The target is a bacterial integron gene cassette protein: MSQLHSIPFRPLGILKTVLESLGYQVTDCYEDLVFIEHNAFLLRMEEKGEEVSLFFNTESEPDKRAGITEALISAGNQHRLTISRLGTYRLTPNEGDNSLSLEFRENEM
The starting nanobody, which is the first incumbent, numbered straight along its chain: QVQLVESGGGLVQAGGSLRLSCAASGFTVGSYFMAWYRQAPGKEREWVAAIWANSDDTKYADSVKGRFTISRDNAKNTVYLQMNSLKPEDTAVYYCYVITENSYWGQGTQVTVSA

Backbone model:
Amino acid sequence: MSQLHSIPFRPLGILKTVLESLGYQVTDCYEDLVFIEHNAFLLRMEEKGEEVSLFFNTESEPDKRAGITEALISAGNQHRLTISRLGTYRLTPNEGDNSLSLEFRENEM
Amino acid sequence: QVQLVESGGGLVQAGGSLRLSCAASGFTVGSYFMAWYRQAPGKEREWVAAIWANSDDTKYADSVKGRFTISRDNAKNTVYLQMNSLKPEDTAVYYCYVITENSYWGQGTQVTVSA
Repeated sequence: MSQLHSIPFRPLGILKTVLESLGYQVTDCYEDLVFIEHNAFLLRMEEKGEEVSLFFNTESEPDKRAGITEALISAGNQHRLTISRLGTYRLTPNEGDNSLSLEFRENEM
Repeated sequence: QVQLVESGGGLVQAGGSLRLSCAASGFTVGSYFMAWYRQAPGKEREWVAAIWANSDDTKYADSVKGRFTISRDNAKNTVYLQMNSLKPEDTAVYYCYVITENSYWGQGTQVTVSA
């Protein structure tokens, strides 16, 4: 059996390939967070390299979320990534300037 | 195409009230995060109030809490800022803001509060 290539910690290169195969372009990466050109969702790279969590913007179109989730899970599996829909996030204004912060809402399970 | 048109600004004496309106087109107001910002001469634009679509949560900058109220009317596709107990420090151009797949700003409406 050929040596199974393990998925590295924070596999941004692999995740970019998955996203690009679906027509999404990565615009930024901050630590474990991966941002795409649109503000509909973001991805969080977990401690196990093969695990990636999906969070939808609370302002994204709810009726499109299932289709996006299915596409990401399928493309991720082709690259040995397990993408799981875990919650939502919202953009929250900061006082004193024009900046926004991320506020996450995860399943408590 | 997304468009935001603010109205309702004007000159008012301190202690007075104004209601600003932000008429929106190209999207449904009730489906998106929306906010009011303001910019006084020589200062950076600052956040004033926000309203979220899914929860109808609202949030306010400390300087306006208890005096300003953000609300929306989905039937008119319009967001409001009710400004009470106005102070000269509230003098600014007020901007409506929405974020969809991109950020969009209105052209602004001037509010001037005289002593």
Everything that follows, structures and rankings alike, comes from computer models; no experiment has tested any of it.

## Round 1

What happens when the binder takes F33Y in CDR1 together with W52Y and N54G in CDR2?

The set ranks worse, and the incumbent stays. In the incumbent, the binder's Phe33 lies against the target's Glu59 and Pro93, and its backbone hydrogen-bonds to Glu59. The binder's Trp52 covers the target's Arg90, Thr92 and Pro93, with a side-chain hydrogen bond to the backbone of Leu91, while Asn54 bonds to the backbone of Thr58. The model finds no reliable placement for the variant, so its contacts can't be read. One plausible cost is size: tyrosine is smaller than tryptophan at 52.

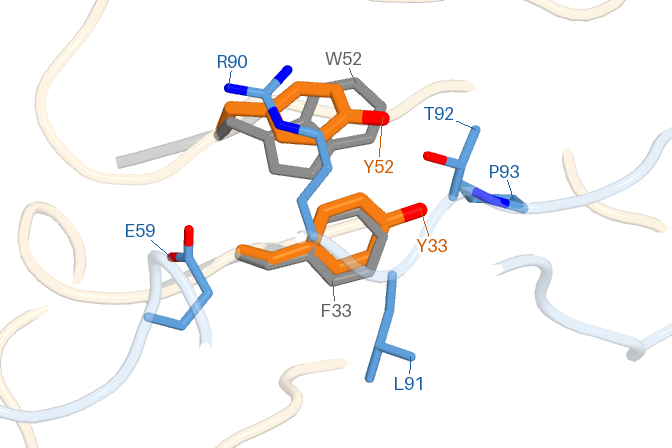
F33Y and W52Y, laid onto the earlier design's pose, with old side chains in gray, new ones in orange and the target's Glu59, Arg90, Leu91, Thr92 and Pro93 in blue. Throughout, dashed lines are the polar contacts of just the one model drawn; some don't hold up in repeat predictions, and the text doesn't count them.

## Round 2

Can the incumbent accept Y32K and F33L in CDR1 along with W52R in CDR2?

No: this trio is a poorer predicted binder and is dropped. The binder's Tyr32 makes only light contact with the target's Glu59 and Glu61, so more is at stake at Phe33 and Trp52, which hold the contacts described in Round 1. Again the variant has no dependable pose. W52R probably hurts, since it brings a positive charge to a spot beside the target's own Arg90. The set can't show what Y32K does alone.

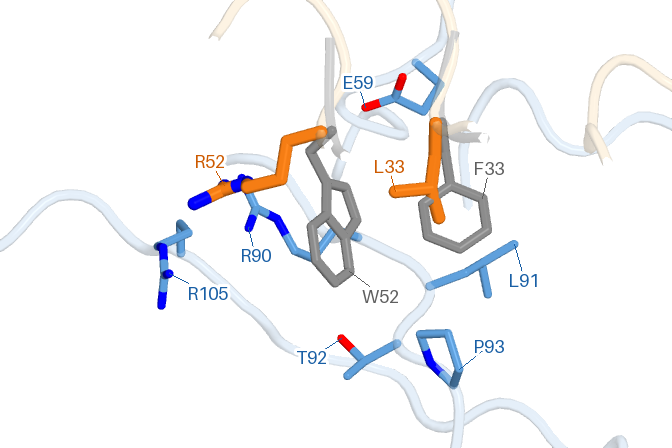
W52R and F33L, laid onto the earlier design's pose, near the target's Glu59, Arg90, Leu91, Thr92, Pro93 and Arg105.

## Round 3

Suppose F33Q in CDR1, N54W in CDR2 and Y97R in CDR3 arrive at once. Does the interface gain?

Predicted affinity falls, and the incumbent is unchanged. Phe33 gives up an aromatic ring that rests on the target's Pro93, Asn54 gives up its bond to the backbone of Thr58, and Tyr97 had only a slight touch on the target's Leu100. The model can't place the new side chains with confidence. Glutamine is polar where phenylalanine is not, which may suit the surface around Pro93 less well, but the three swaps can't be told apart.

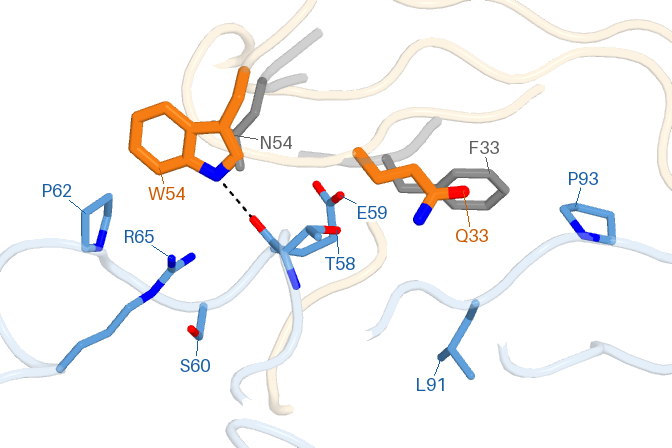
F33Q and N54W near the target's Thr58, Glu59, Ser60, Pro62, Arg65, Leu91 and Pro93.

## Round 4

Now Y32K in CDR1, N54E in CDR2 and E101K in CDR3 change the charge at three positions. Which way does the ranking move?

It ranks better, and all three swaps are carried forward. The clearest change is at 54. The old Asn54 had one hydrogen bond to the backbone of the target's Thr58; the new Glu54 lies against Thr58, makes a backbone hydrogen bond to Glu59 and forms salt bridges with the target's Arg90 and Arg105. Lys32 still only grazes Glu59, while Lys101 rests on His38, which Glu101 had touched lightly. The binder's Trp47 also gains a backbone-to-backbone hydrogen bond with Asp97. A negative charge facing two arginines is the likeliest help, though no variant isolates it.

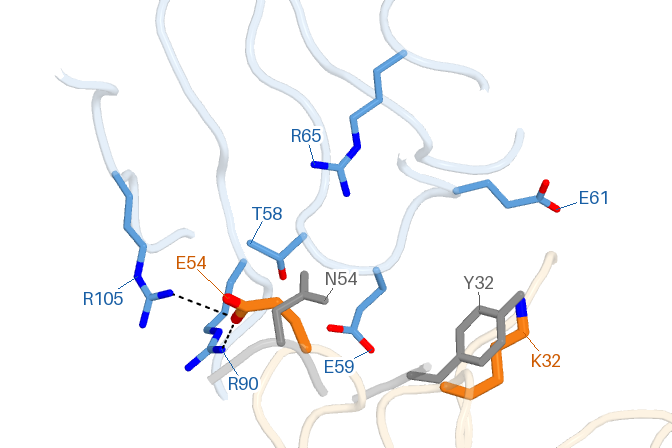
N54E and Y32K near the target's Thr58, Glu59, Glu61, Arg65, Arg90 and Arg105.

## Round 5

With Glu54 in place, what do F33W in CDR1, E54P in CDR2 and Y97H in CDR3 do?

They rank far worse, and the incumbent keeps its place. Phe33 still sits on the target's Glu59 and Pro93, Glu54 holds the contacts it has just gained, and Tyr97 lightly meets Leu100. No trustworthy pose emerges for the variant. Proline can't carry the charge that pairs with Arg90 and Arg105, which may be part of the loss, but the larger ring at 33 arrives in the same set.

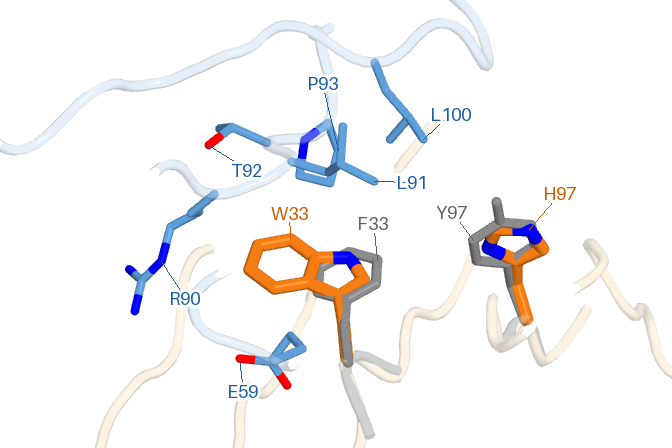
F33W and Y97H, laid onto the earlier design's pose, near the target's Glu59, Arg90, Leu91, Thr92, Pro93 and Leu100.

## Round 6

Three modest swaps come next: S31P in CDR1, S55N in CDR2 and I99V in CDR3. Is the result any different?

It is a better predicted binder and becomes the incumbent. The swapped residues themselves explain little. Pro31 touches the target's Glu59 as slightly as Ser31 did, Asn55 has no steady contact where Ser55 had a faint one with Arg90, and Val99 only skims Asn39, Leu91 and Leu100, where Ile99 sat firmly on Leu91. The gains lie nearby: the binder's Val29 now meets His38, and Lys32 reaches Asn39 and Ala40. Against that, Tyr37 loses Asn98, Glu46 loses Gly96, and Trp47 loses its bond with Asp97. Why the balance is favorable isn't clear from the contacts.

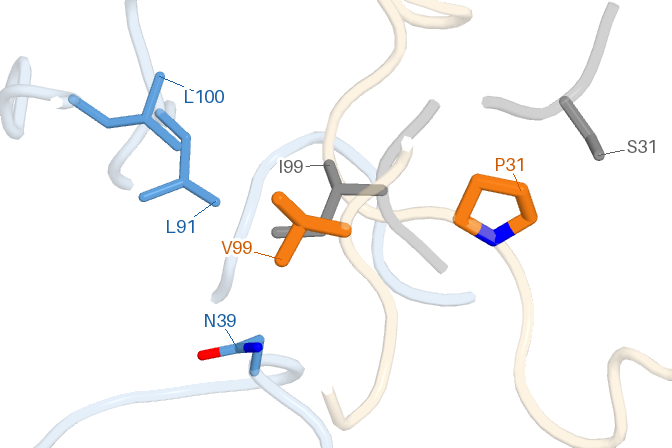
I99V and S31P near the target's Asn39, Leu91 and Leu100.

## Round 7

Would aromatic side chains serve better throughout, with K32Y and F33Y in CDR1 and W52Y in CDR2?

This set ranks far worse, so nothing is carried over. In the incumbent, Lys32 spans the target's Asn39, Ala40, Asn57, Glu59 and Ser60. Phe33 now covers Leu91, Thr92, Pro93 and Leu100, and Trp52 covers Glu59, Arg90, Thr92 and Pro93 while bonding to the backbone of Leu91. The variant can't be placed reliably. K32Y removes a positive charge near the target's Glu59, a possible cost, but two other central residues change with it.

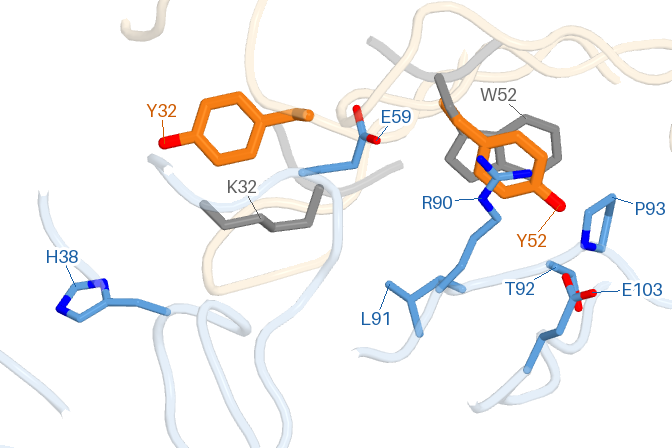
W52Y and K32Y, laid onto the earlier design's pose, near the target's His38, Glu59, Arg90, Leu91, Thr92, Pro93 and Glu103.

## Round 8

How does the incumbent respond to F33Y in CDR1, N55S in CDR2 and V99L in CDR3?

Predicted affinity falls sharply, and the swaps are discarded. Asn55 has no steady contact to lose, and Val99 touches the target's Asn39, Leu91 and Leu100 only lightly. Phe33 has the most at risk, with its ring on Leu91, Thr92, Pro93 and Leu100. The new pose is too uncertain to read. Tyrosine's added polar group may sit poorly on this mostly nonpolar patch, though the set doesn't isolate it.

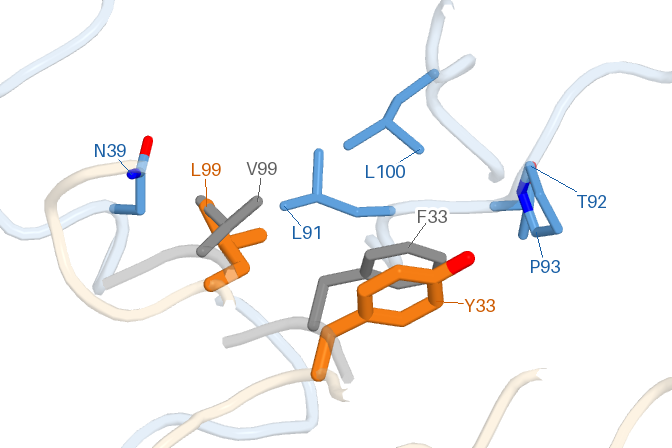
F33Y and V99L, laid onto the earlier design's pose, near the target's Asn39, Leu91, Thr92, Pro93 and Leu100.

## Round 9

What if V29A and P31I in CDR1 are paired with K101R in CDR3, which keeps its positive charge?

The trio ranks far worse, and the incumbent holds. This time the pose can be read. Ala29 loses the contact Val29 had with the target's His38, perhaps because its side chain is smaller. Ile31 still only brushes Glu59. Arg101 actually gains, touching Glu37 and His38 and forming a salt bridge with Glu37, where Lys101 merely rested on Glu37. Elsewhere, the binder's Phe33 and Trp52 both lose Thr92. These losses look small beside the size of the drop, so the contacts explain it only in part.

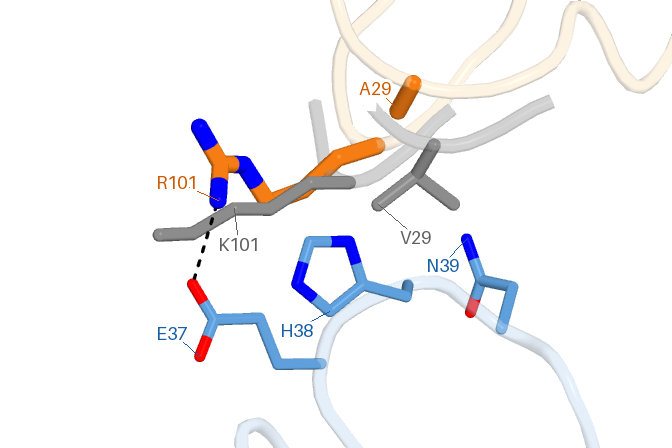
K101R and V29A near the target's Glu37, His38 and Asn39.

## Round 10

Can the binder do with less side chain, taking K32G in CDR1, W52Y in CDR2 and T100S in CDR3?

It is a far poorer predicted binder, and the incumbent remains. Gly32 has no side chain to span Asn39, Ala40, Asn57 and Ser60 on the target, and keeps just a light touch on Glu59. Tyr52 retains Glu59, Arg90 and the bond to the backbone of Leu91, but loses Thr92 and Pro93. Ser100 preserves the backbone hydrogen bond to Asn39. Pro31 picks up His38, Asn39 and Ala40, while Val29 loses His38, Phe33 loses Thr92 and Lys101 loses Glu37. Lost contact area at 32 and 52 probably matters, in shares unknown.

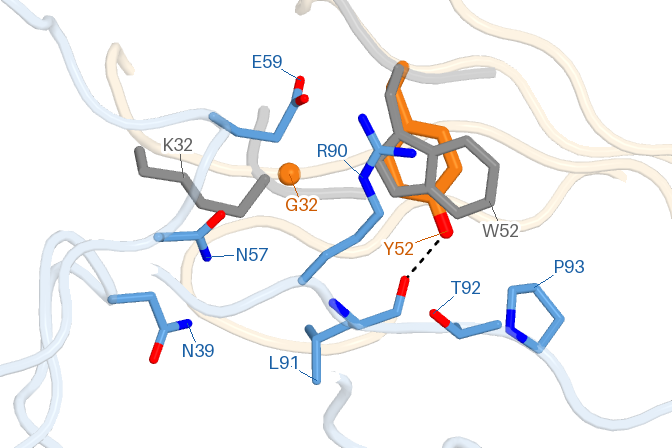
W52Y and K32G near the target's Asn39, Asn57, Glu59, Arg90, Leu91, Thr92 and Pro93.

## Round 11

Keep W52Y and T100S, but make the CDR1 swap K32H instead. Does a ring at 32 rescue the set?

It doesn't: the ranking is again far below the incumbent's, which stands. His32, like Gly32, only grazes the target's Glu59. Tyr52 shows the same pattern as before, holding Glu59, Arg90 and the backbone of Leu91 but not Thr92 or Pro93. Here Ser100 loses its backbone bond to Asn39 and is left with a faint touch. The binder's Lys59 gains Thr92, while Val29 loses His38 and Phe33 loses Thr92. Histidine is shorter than lysine, which may be why it doesn't recover the wider contact.

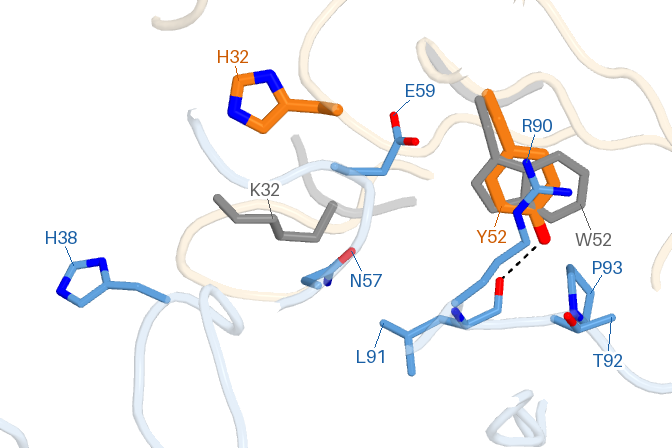
W52Y and K32H near the target's His38, Asn57, Glu59, Arg90, Leu91, Thr92 and Pro93.

## Round 12

Where does a set confined to CDR1 lead, with V29N, K32M and F33Y side by side?

It ranks far worse, and the incumbent is kept. All three positions are in use: Val29 on the target's His38, Lys32 across Asn39, Ala40, Asn57, Glu59 and Ser60, and Phe33 on Leu91, Thr92, Pro93 and Leu100. The model offers no believable placement for the replacements. The polar group that tyrosine brings to Phe33's patch may contribute, but neighboring swaps hide its share.

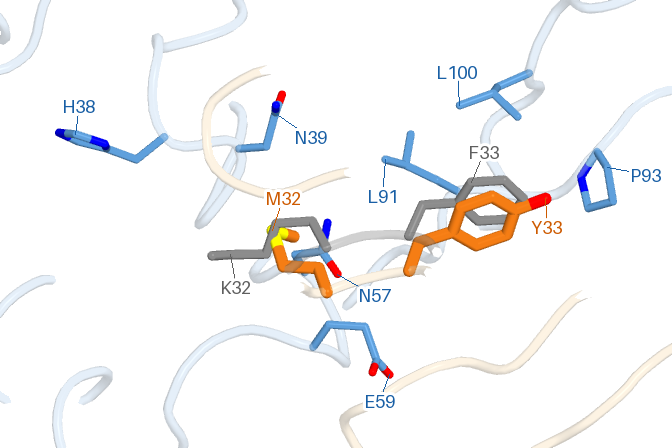
K32M and F33Y, laid onto the earlier design's pose, near the target's His38, Asn39, Asn57, Glu59, Leu91, Pro93 and Leu100.

## Round 13

K32L in CDR1, E54S in CDR2 and K101E in CDR3 strip out or reverse three charges. How much does that matter?

Surprisingly little: the set ranks about level with the incumbent, which is retained. Leu32 keeps the target's Asn39, Asn57, Glu59 and Ser60, losing only Ala40. Ser54 gives up the salt bridges with Arg90 and Arg105, yet keeps Thr58 and the backbone bond to Glu59, and adds a hydrogen bond to Glu59. Glu101 has only light contact with Glu37 and His38, and Phe33 loses Thr92. Removing Glu54 also takes a negative charge away from the target's Glu59, which may offset some of what is lost.

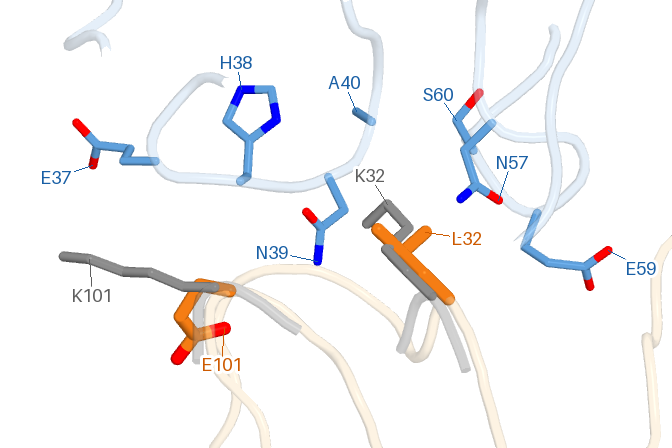
K32L and K101E near the target's Glu37, His38, Asn39, Ala40, Asn57, Glu59 and Ser60.

## Round 14

What follows from F33V in CDR1, A53V in CDR2 and Y97S in CDR3?

A far worse ranking follows, and the incumbent goes on unchanged. Phe33 and Tyr97 both meet the target's Leu100, with Phe33 also on Leu91, Thr92 and Pro93, and Ala53 gives a backbone hydrogen bond to Glu59. The variant's pose isn't firm enough to interpret. Valine is nonpolar like phenylalanine but much smaller, so it may cover too little of the patch. The other two swaps could matter as well.

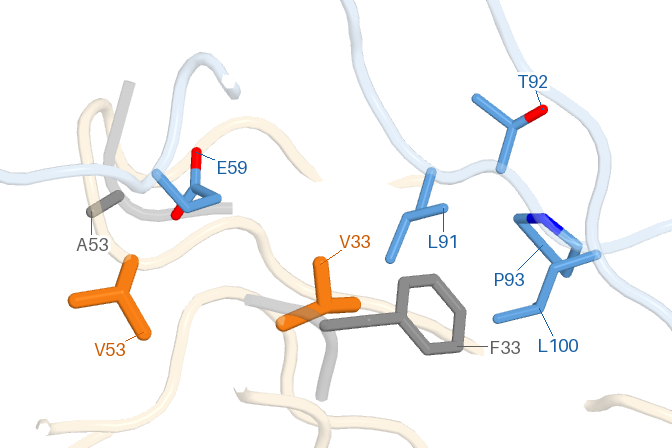
F33V and A53V, laid onto the earlier design's pose, near the target's Glu59, Leu91, Thr92, Pro93 and Leu100.

## Round 15

Does the interface tolerate F33W in CDR1 with E54D and D57G in CDR2?

Apparently not, as the set ranks far worse and is set aside. Asp57 forms a salt bridge with the target's Arg90, which Glu54 also pairs with, alongside Arg105. E54D keeps the charge on a shorter side chain, whereas D57G removes it, probably weakening the hold on Arg90. Phe33 meanwhile becomes a larger ring. With no secure pose, the damage can't be divided among them.

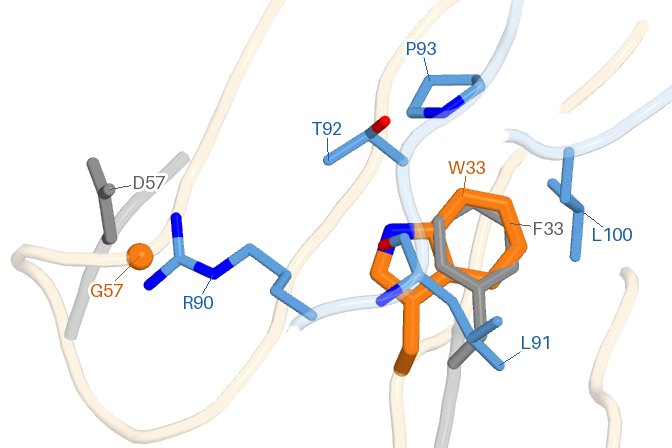
F33W and D57G, laid onto the earlier design's pose, near the target's Arg90, Leu91, Thr92, Pro93 and Leu100.

## Round 16

How does the binder fare with K32D in CDR1 and both A53S and D57F in CDR2?

Its predicted affinity is far lower, so the incumbent survives. K32D turns a positive charge negative close to the target's Glu59, where repulsion is likely. D57F, for its part, removes the partner of Arg90, and A53S alters a residue whose backbone bonds to Glu59. The model doesn't commit to a pose, and none of the three can be singled out.

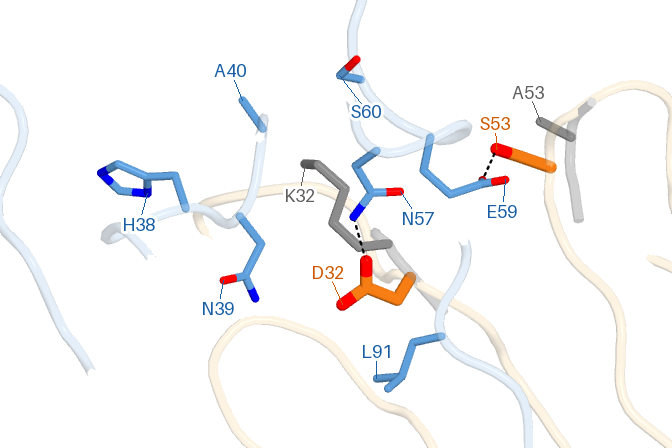
K32D and A53S near the target's His38, Asn39, Ala40, Asn57, Glu59, Ser60 and Leu91.

## Round 17

Can a plain ring stand in for tryptophan, with W52F in CDR2 beside K32N and F33Y in CDR1?

The answer is a far worse ranking, and no swap is kept. Trp52 has both a broad face on the target's Glu59, Arg90, Thr92 and Pro93 and a side-chain hydrogen bond to the backbone of Leu91. Phenylalanine is smaller and can't make that side-chain bond, a likely cost. Lys32 and Phe33 change too, however, and the new arrangement is not predicted with confidence.

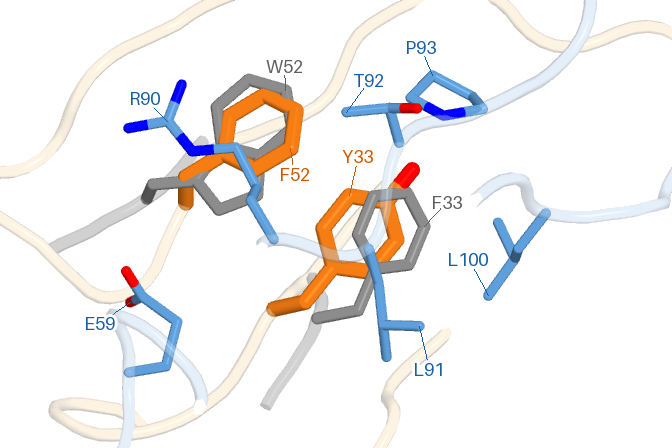
W52F and F33Y, laid onto the earlier design's pose, near the target's Glu59, Arg90, Leu91, Thr92, Pro93 and Leu100.

## Round 18

And if the ring at 52 goes altogether, with W52L and A53P in CDR2 and K32Y in CDR1?

The variant is a far poorer predicted binder, leaving the incumbent in place. Leucine is nonpolar but lacks both the aromatic surface and the hydrogen-bonding group with which Trp52 meets the target, and that may well count against it. Ala53's backbone bond to Glu59 and Lys32's broad contact are also put at risk. Since the pose is unreliable, their fates remain unknown.

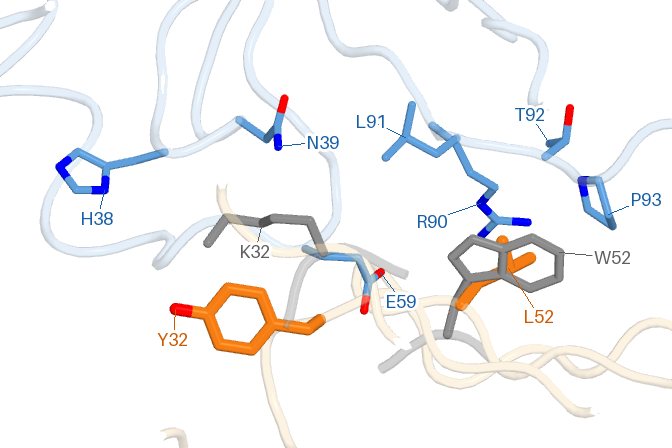
W52L and K32Y, laid onto the earlier design's pose, near the target's His38, Asn39, Glu59, Arg90, Leu91, Thr92 and Pro93.

## Round 19

Do the near-neighbor swaps V29T in CDR1, E54Q in CDR2 and V99L in CDR3 leave the ranking intact?

They send it far down, and the incumbent stays. Thr29 loses the target's His38. Gln54 keeps its backbone bond to Glu59 and rests on that residue, but loses Thr58 and the salt bridges with Arg90 and Arg105, as expected of a neutral side chain. Leu99 sits more firmly on Leu91, and the binder's Asp62 gains a backbone bond to Glu95. Lys32, though unchanged, loses Asn39, Ala40 and Asn57. Since Ser54 also lacked the salt bridges in Round 13 without a fall in rank, their loss alone is not a sufficient explanation.

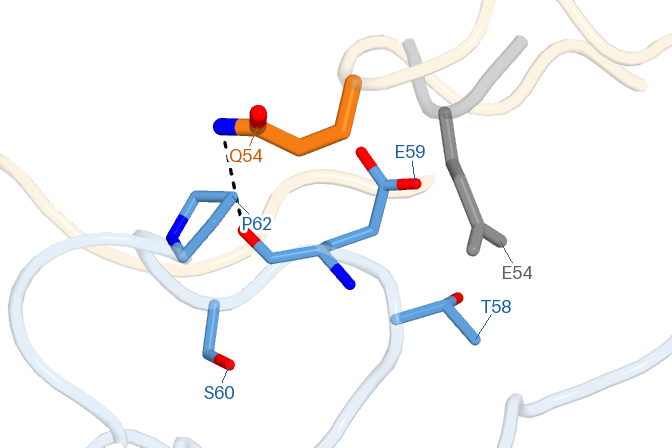
E54Q, with the old binder laid onto the new pose, near the target's Thr58, Glu59, Ser60 and Pro62.

## What this target wants

The best design overall is the incumbent from Round 6, carrying Y32K, N54E, E101K, S31P, S55N and I99V. It ranks far better than the start, with moderate confidence in its modelled interface: QVQLVESGGGLVQAGGSLRLSCAASGFTVGPKFMAWYRQAPGKEREWVAAIWAENDDTKYADSVKGRFTISRDNAKNTVYLQMNSLKPEDTAVYYCYVVTKNSYWGQGTQVTVSA

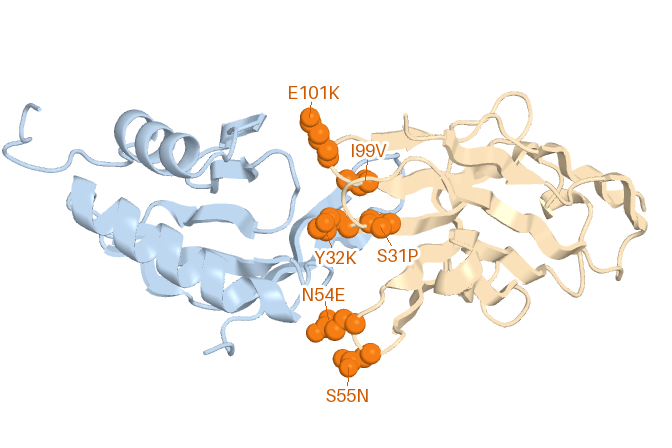
The whole final complex, with the target in pale blue, the binder in pale orange and the side chains that differ from the start as orange spheres.

The predictions favor a nonpolar, aromatic center. Position 33 wants phenylalanine against the target's Leu91, Thr92, Pro93 and Leu100: every set replacing it, whether with tyrosine, tryptophan, leucine, valine or glutamine, ranks lower. Position 52 wants tryptophan, for its broad face and its bond to the backbone of Leu91; tyrosine, phenylalanine, leucine and arginine all appear in losing sets. Other swaps were always present, so these are strong patterns and not isolated effects.

Around that center, charge and reach matter. Asp57 should probably stay acidic for the target's Arg90. Glu54 suits Arg90 and Arg105, but serine holds level in one set, so the acid is favored, not proven essential. At 32, a long side chain looks best: lysine is in the final design and leucine is tolerated once, while sets with glycine, histidine, asparagine, aspartate, methionine or tyrosine fall far behind. Position 101 is less settled, since lysine arrives in a winning set and glutamate returns in a level one.

Smaller supports deserve caution. Val29 against His38, Ala53 with its backbone bond to Glu59, and Tyr97 on Leu100 are best left alone, as every set altering them ranks lower. Valine at 99 is favored over leucine, though never tested by itself. Above all, avoid a positive charge at 52 beside Arg90, a negative one at 32 beside Glu59, and trimming the two large aromatic residues at the center.